# Mutating a nanobody against a fungal cyanovirin-N domain

The target is a cyanovirin-N domain-containing protein from Collybiopsis luxurians FD-317 M1.

Target sequence: MPFDRTYQNPHLVNSYLTIKYANKNLVLDLDTCLSIANGRLVWGGRGGISALRNQSLSGSDLSGEVEYRGKWVPVQLDLSTNIQVKNNRLQYIATPTRASTPVNRPSPAAPAPAPAPV

Starting nanobody, numbered sequentially along the chain: QVQLQESGGGLVQAGESLRLSCAASGGTSSLYAMGWFRQAPGKEREFVASITWSSGISYAMDFVKGRFTISRDNSKNTLYLQMNSLKPEDTAVYYCAATTRRSTTVLPEDFDYWGQGTQVTVSS

A model of the two together, with the target as the first chain:
Amino acid sequence: MPFDRTYQNPHLVNSYLTIKYANKNLVLDLDTCLSIANGRLVWGGRGGISALRNQSLSGSDLSGEVEYRGKWVPVQLDLSTNIQVKNNRLQYIATPTRASTPVNRPSPAAPAPAPAPV
Amino acid sequence: QVQLQESGGGLVQAGESLRLSCAASGGTSSLYAMGWFRQAPGKEREFVASITWSSGISYAMDFVKGRFTISRDNSKNTLYLQMNSLKPEDTAVYYCAATTRRSTTVLPEDFDYWGQGTQVTVSS
């Protein structure tokens, strides 16, 4: 189920995500499933929301600032990738290990100069 | 693949304004966020501002807050940076960047697509 079509009134109070679903308020403590790593808000671990300031939620887009190298810097994360309602509970779903599709990251090799025609 | 083309750079006097543009093409329906970075000679590339593509949530670093405004025009797939009250320390190459990943931060490695850069030079 898409987060933004089914879940009404998503909001965050401290670390607690609340949505309305089927006329019930469902709550998940995001500090149990988010953390900070290298200036990033990442799935898994703990304390990610408690490390934010100026956090806000727009639909499924969580945003805020984290301290990184002595400065407060912005972070953003789409909650819909790993948050769903299952069995009438708002749950974190870890990304499953899949049969891998090879990911070739192109190295930015400097292109050889094309020979100029004469 | 997403392709980005910057324009709008140039030479201006301190206190003047410039507007940078970045046109996005190819695969733009999957964009999550776009942003601006800058790099002065001999310095690391640094984050300037970003905007979430669908929701329009934007951030700018404190060193440009109140002077620079990031915006977008989804009908033209174009990102903008309005730069006001320019200072000589704003002199840099400005890069447009984009990501289809569903999270972002201020690190260049979180952005998979980059423009070629546009030079902004602010004389005193």
């Amino acid at each position: 189920m898409p987060f933004d079509r089914t879940y009404q009134n998503p909001h965050l109070v401290n670390s607690y995500l609340t949505i309305k679903y089927a006329n019930k308020n469902l709550v998940l403590d995001l500090d149990t499933c988010l953390s900070i790593a290298n200036g990033r808000l990442v799935w898994g671990g703990r304390g990610g929301i408690s490390a934010l300031r100026n956090q806000s939620l727009s639909g499924s887009d969580l945003s805020g600032e984290v301290e990184y190298r002595g400065k407060w810097v912005p972070v953003q994360l789409d909650l819909s990738t790993n948050i769903q309602v299952k069995n009438n509970r708002l749950q974190y779903i870890a990304t499953p290990t899949r049969a891998s599709t090879p990911v070739n990251r192109p190295s930015p090799a400097a292109p050889a100069p094309a020979p100029a025609p004469v | 693949q997403v392709q980005l083309q910057e324009s709008g750079g140039g030479l201006v006097q301190a206190g003047e304004s410039l507007r940078l543009s970045c046109a996005a093409s190819g695969g733009t329906s999957s964009l999550y966020a776009m942003g601006w970075f800058r790099q002065a000679p001999g310095k690391e590339r640094e984050f300037v501002a970003s905007i979430t593509w669908s929701s329009g949530i934007s951030y700018a670093m404190d060193f440009v807050k109140g002077r620079f405004t990031i915006s977008r025009d989804n009908s033209k797939n174009t990102l903008y940076l309005q730069m006001n009250s320019l200072k000589p320390e704003d002199t840099a190459v400005y890069y447009c960047a984009a990501t289809t990943r569903r999270s972002t931060t201020v690190l260049p490695e979180d952005f998979d697509y980059w423009g070629q850069g546009t030079q902004v030079t602010v004389s005193s």

Every structure and binding effect described here is computed; none has been measured.

## Design 1: S54R and S103L

In the starting nanobody, our first reference, S54 in CDR2 has no stable target contact, while S103 in CDR3 rests against target L77. The design comes out behind in the prediction and is dropped. It has no reliable pose, so contacts cannot explain the loss.

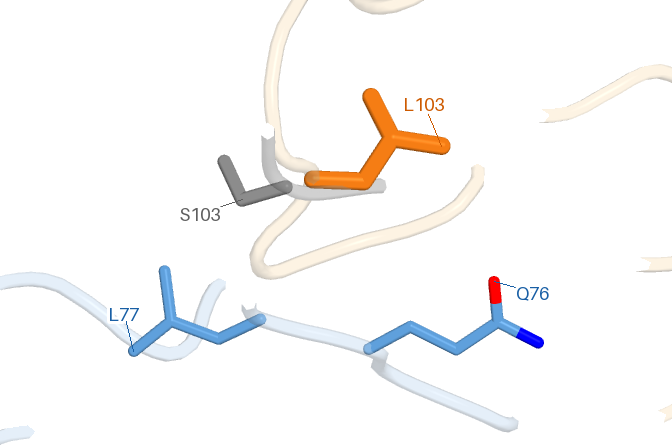
S103L near target Q76 and L77, overlaid on the earlier pose, with the old side chain gray, the new one orange and target residues blue. The close-ups each come from a single predicted structure, whose polar contacts are dashed; a bond that most other predictions lack is treated as absent in the text.

## Design 2: Y59D and R102N

CDR2's Y59 lies against target E65 and P74. CDR3's R102 touches target T81 and holds D78 by a backbone hydrogen bond and a salt bridge. Predicted affinity decreases, and the reference stays. The pose is again uncertain, but adding an acid near E65 while removing D78's positive partner is plausibly unfavorable.

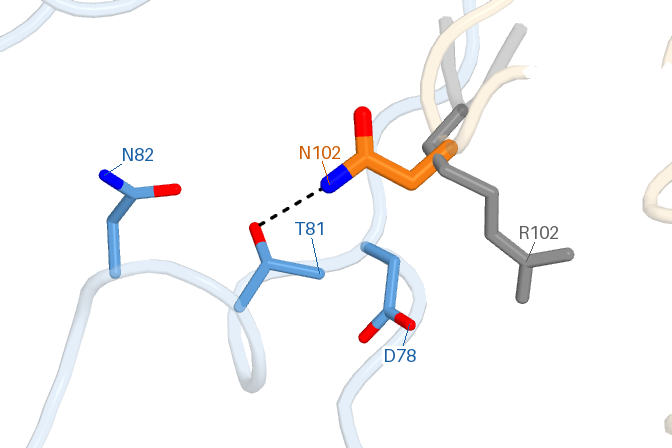
R102N with target D78, T81 and N82.

## Design 3: I57T and L107F

I57 in CDR2 contacts target S58, and L107 in CDR3 contacts target Y68. This design comes out far ahead in the prediction and becomes the reference. In a shifted pose, T57 only grazes target S58, S63 and Q76, while F107 spans G39, R40 and Y68. The broad ring may cover that patch better, though either mutation could be responsible.

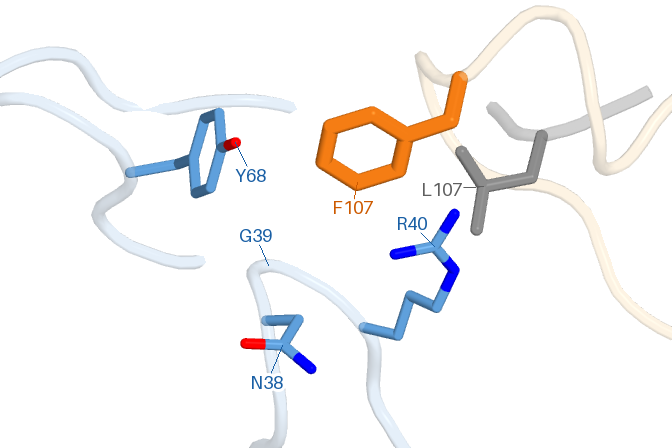
L107F with target N38, G39, R40 and Y68.

## Design 4: W53L

W53 in CDR2 has no lasting contact with the target. Predicted affinity is essentially unchanged, so tryptophan stays. The pose shifts, but leucine finds no partner either, suggesting that this side chain contributes little.

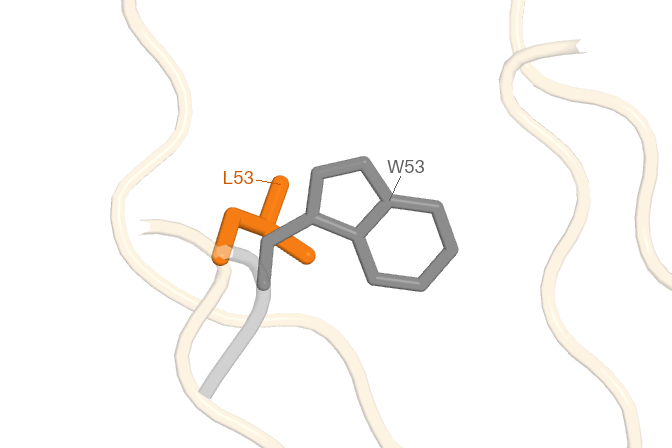
W53L, with no target residue close enough to draw.

## Design 5: Y59V

In the reference, Y59 hydrogen-bonds to target E65 and leans on E65 and P74. With valine, predicted affinity increases, and this becomes the reference. V59 contacts target P74 and Q76 as the pose shifts. Binder S50 and the T57 backbone gain hydrogen bonds to Q76, and binder T52 meets target D61. A compact nonpolar side chain probably lets CDR2 settle against the target's strands.

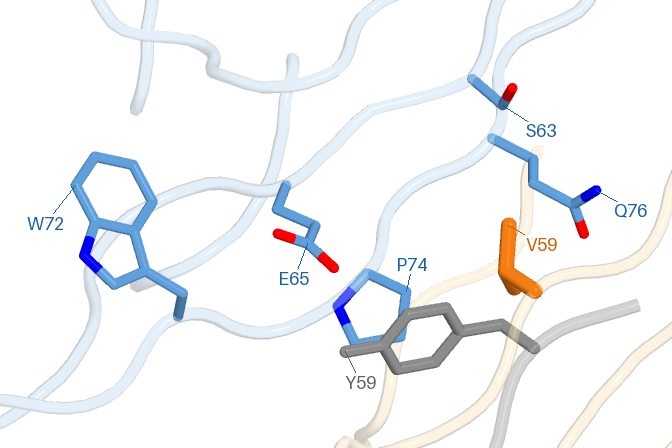
Y59V with target S63, E65, W72, P74 and Q76.

## Design 6: S58G and F107L

Binder S58 brushes target Q76, and F107 covers target G39, R40 and Y68. The pair comes out behind in the prediction and is discarded. G58 has no stable contact, and L107 keeps R40 and Y68 but loses G39. Reduced coverage or a more flexible CDR2 could account for the loss.

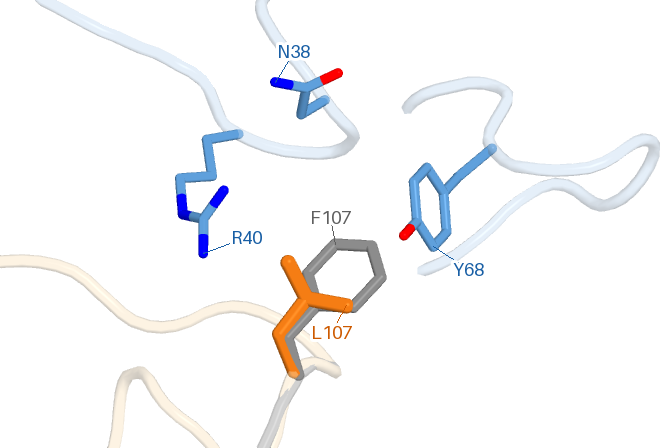
F107L with target N38, R40 and Y68, the old binder overlaid on the new pose.

## Design 7: F111W and Y113F

Neither F111 nor Y113, late in CDR3, holds a steady target contact. Predicted affinity increases, and both mutations join the reference. W111 just reaches target P108, while F113 remains unengaged. Binder T52 gains a hydrogen bond to target D61, and binder T104 engages Q76 more fully. The benefit may be indirect, through the shape of CDR3, and cannot be assigned to either mutation.

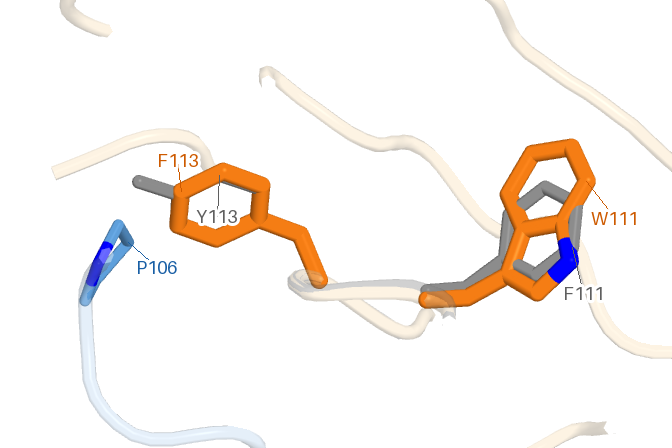
F111W and Y113F near target P106, the old binder overlaid on the new pose.

## Design 8: T57V and F107I

Binder T57 hydrogen-bonds through its backbone to target Q76, and F107 now covers target N38, G39, R40 and Y68. The design comes out level in the prediction and is not adopted. V57 preserves the backbone bond, and I107 keeps the patch apart from N38. Binder T52 lets go of target D61, while framework E44 gains a salt bridge to target R69. An aromatic ring at 107 seems dispensable in this combination.

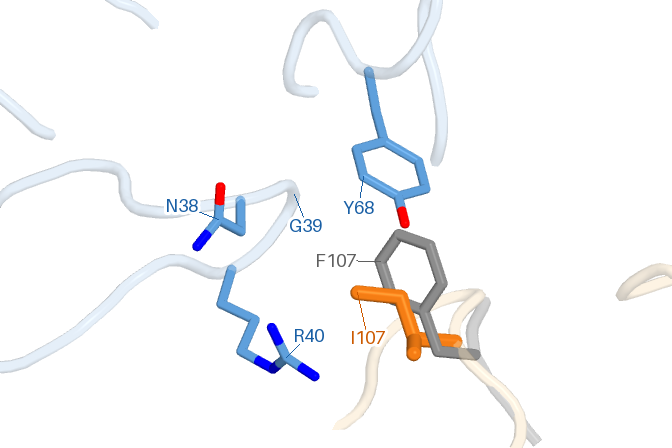
F107I with target N38, G39, R40 and Y68.

## Design 9: S103L and F107E

Binder S103 touches target L77, and F107 occupies the patch from N38 to R40 and Y68. Predicted affinity decreases, leaving the reference in place. L103 still touches L77. E107 hydrogen-bonds to Y68 and forms a salt bridge with target R69, but leaves N38, G39 and R40. The new polar bonds may not repay the lost packing, although L103 could also contribute.

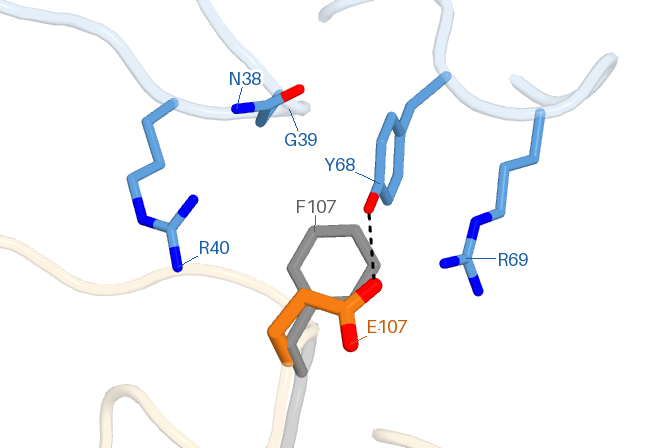
F107E with target N38, G39, R40, Y68 and R69.

## Design 10: S55N and T104Y

CDR2's S55 hydrogen-bonds to target D61. CDR3's T104 sits against target Q76, bonding through both backbone and side chain. The design comes out far behind in the prediction and is dropped. N55 bonds to target S58 and D61. Y104 keeps the backbone pairing and packing with Q76 but loses the side-chain bonds, while binder S50 and T52 lose their bonds to Q76 and D61. Either larger residue may unsettle this part of the interface.

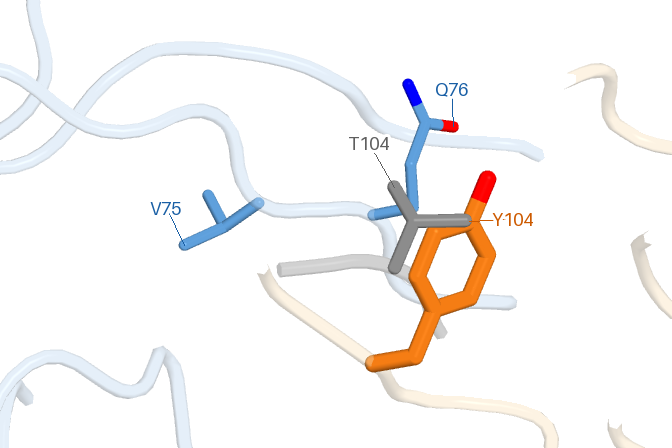
T104Y with target V75 and Q76.

## Design 11: S103D and T104L

Binder S103 and T104 lie along target L77 and Q76, respectively. Predicted affinity decreases, so neither mutation is kept. D103 only skims those residues. L104 retains the backbone pairing without threonine's side-chain bonds, and binder S50 and T57 lose their bonds to Q76. Leucine may fit poorly here, or aspartate may be ill-suited beside nonpolar L77.

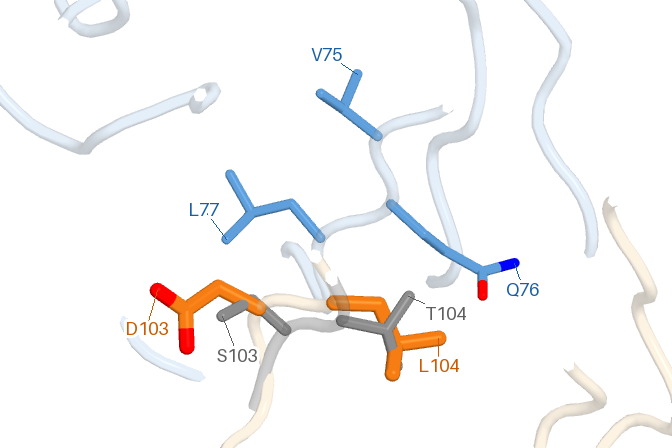
T104L and S103D with target V75, Q76 and L77.

## Design 12: T104N and F107I

Binder T104 grips target Q76, while F107 covers target N38, G39, R40 and Y68. This combination comes out behind in the prediction and is set aside. N104 still hydrogen-bonds to Q76, and I107 misses N38. Salt bridges from binder D62 to target R53 and binder E109 to target R40 disappear. Since design 8 tolerates F107I, suspicion falls on asparagine, without proof.

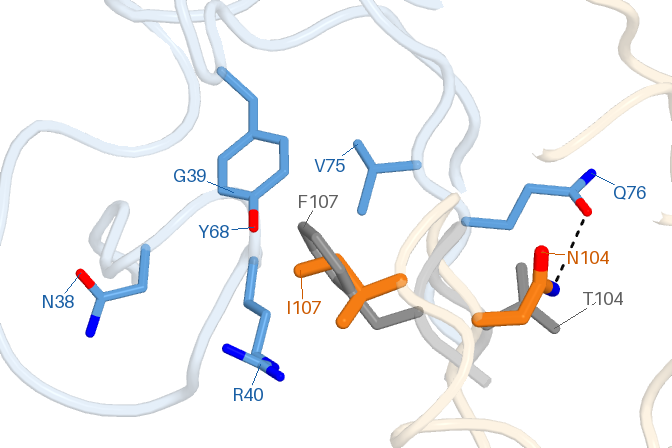
F107I and T104N with target N38, G39, R40, Y68, V75 and Q76.

## Design 13: D112G

CDR3's D112 lightly touches S107 and P108 in the target's proline-rich tail. Predicted affinity holds steady, and the reference stands. G112 merely brushes target P106, so the aspartate's contacts probably matter little.

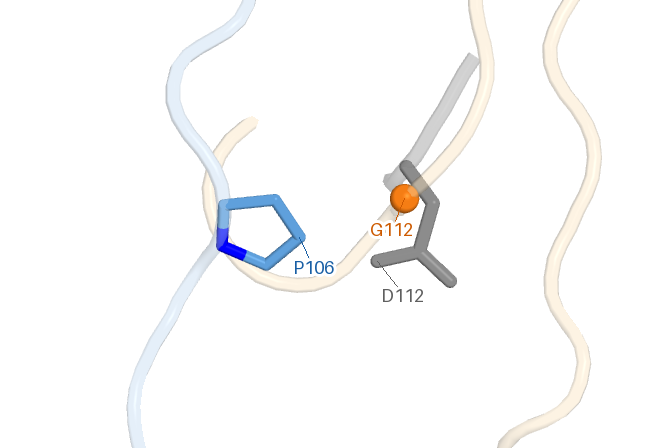
D112G near target P106.

## Design 14: F113G

Binder F113 has no persistent target partner. The design comes out even in the prediction and is not kept. Glycine has none either, and contacts from binder R45 to target P111 and binder T52 to target D61 are lost or reduced. The ring appears unnecessary for the modelled interface.

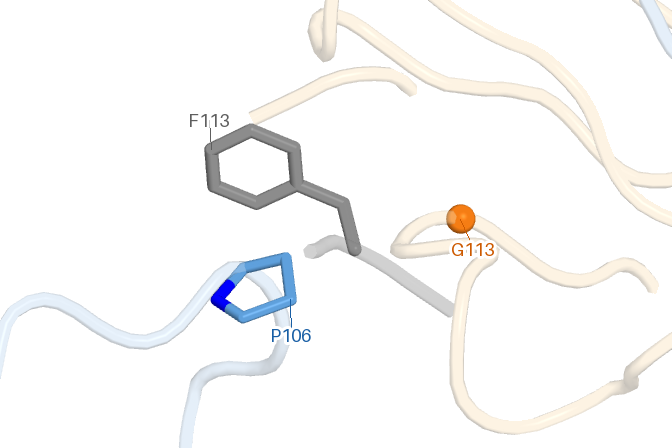
F113G near target P106.

## Design 15: D112E

This mutation lengthens binder D112, which grazes target S107 and P108, while keeping its charge. Predicted affinity scarcely moves, so aspartate stays. E112 finds no stable contact, again suggesting a permissive position.

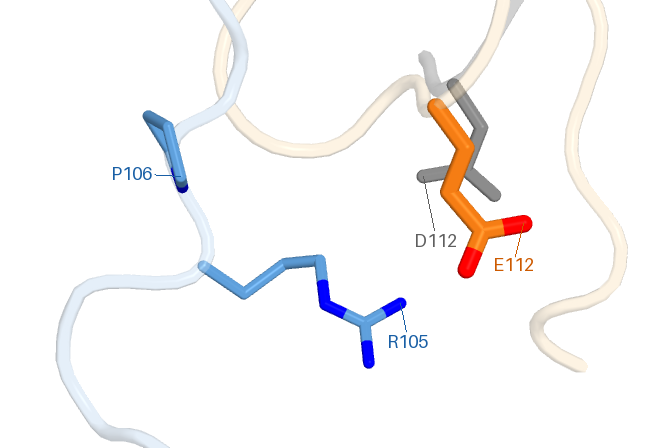
D112E near target R105 and P106.

## Design 16: T100L and S103R

In CDR3, T100 has no steady partner and S103 contacts target L77. The prediction puts this design level with the reference, which is retained. L100 stays unengaged. R103 keeps the L77 contact but brings its positive charge near target R40. Position 103 apparently has room for a long side chain, with no net benefit in this pair.

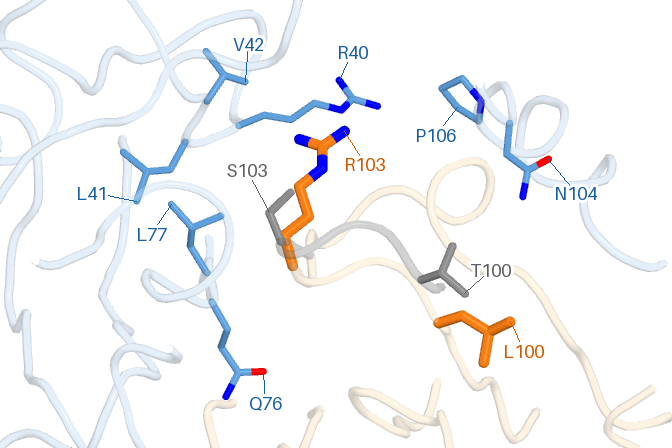
S103R and T100L with nearby target residues, including R40, Q76 and L77.

## Design 17: T104V

Binder T104 bonds to target Q76 through its backbone and hydroxyl; valine swaps that hydroxyl for a methyl. Predicted affinity is about the same, and threonine stays. V104 keeps the backbone pairing and packing, although binder S50, T57 and V59 lose contacts with Q76. Threonine and valine are both small and beta-branched, unlike tyrosine, leucine and asparagine, so shape may matter more than the hydroxyl.

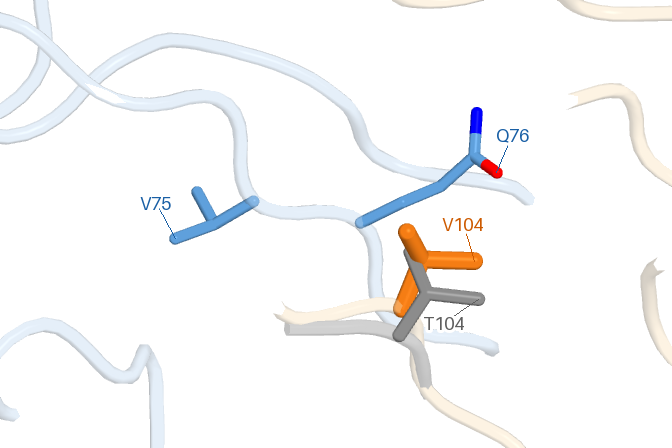
T104V with target V75 and Q76.

## Design 18: Y32W

CDR1's Y32 hydrogen-bonds to target D61 and rests against D61 and D78. The design comes out neither ahead nor behind in the prediction and is not adopted. W32 instead lies across target Q76, L77 and D78, while binder S55 gains a backbone hydrogen bond to D61. The new contacts seem to offset the old.

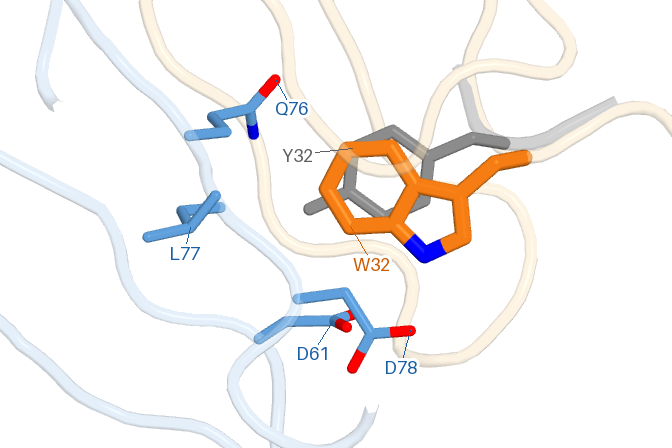
Y32W with target D61, Q76, L77 and D78.

## What the predictions favor

The best overall is design 7, carrying I57T, Y59V, L107F, F111W and Y113F. It comes out far ahead of the starting nanobody in the prediction, with a confidently modelled interface.

Final sequence: QVQLQESGGGLVQAGESLRLSCAASGGTSSLYAMGWFRQAPGKEREFVASITWSSGTSVAMDFVKGRFTISRDNSKNTLYLQMNSLKPEDTAVYYCAATTRRSTTVFPEDWDFWGQGTQVTVSS

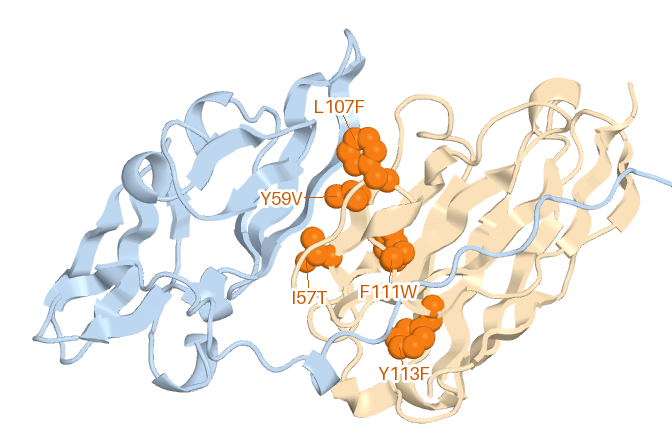
The final complex, with the target pale blue, the binder pale orange and side chains that differ from the start as orange spheres.

The predictions favor a binder built around the target strand from V73 to D78. Binder R102 and T104 pair their backbones with D78 and Q76, and V106 covers V73 and P74. Position 104 appears to want threonine or valine, and arginine at 102 complements D78. In CDR2, compact valine at 59 suits P74 and Q76 better than tyrosine, while small polar S50, T52 and S55 supply hydrogen bonds to Q76 and D61.

At binder position 107, the predictions favor a nonpolar side chain that reaches target G39 as well as R40 and Y68: phenylalanine, or possibly isoleucine. Acidic E109 and D110 complement target R40. Binder positions 53, 112 and 113 tolerate the single mutations tried, and 32 accepts either tyrosine or tryptophan.

The predictions argue against tyrosine, leucine or asparagine at 104, leucine or glutamate at 107, and aspartate at 59 combined with losing R102. These warnings all come from paired mutations, so each remains an inference.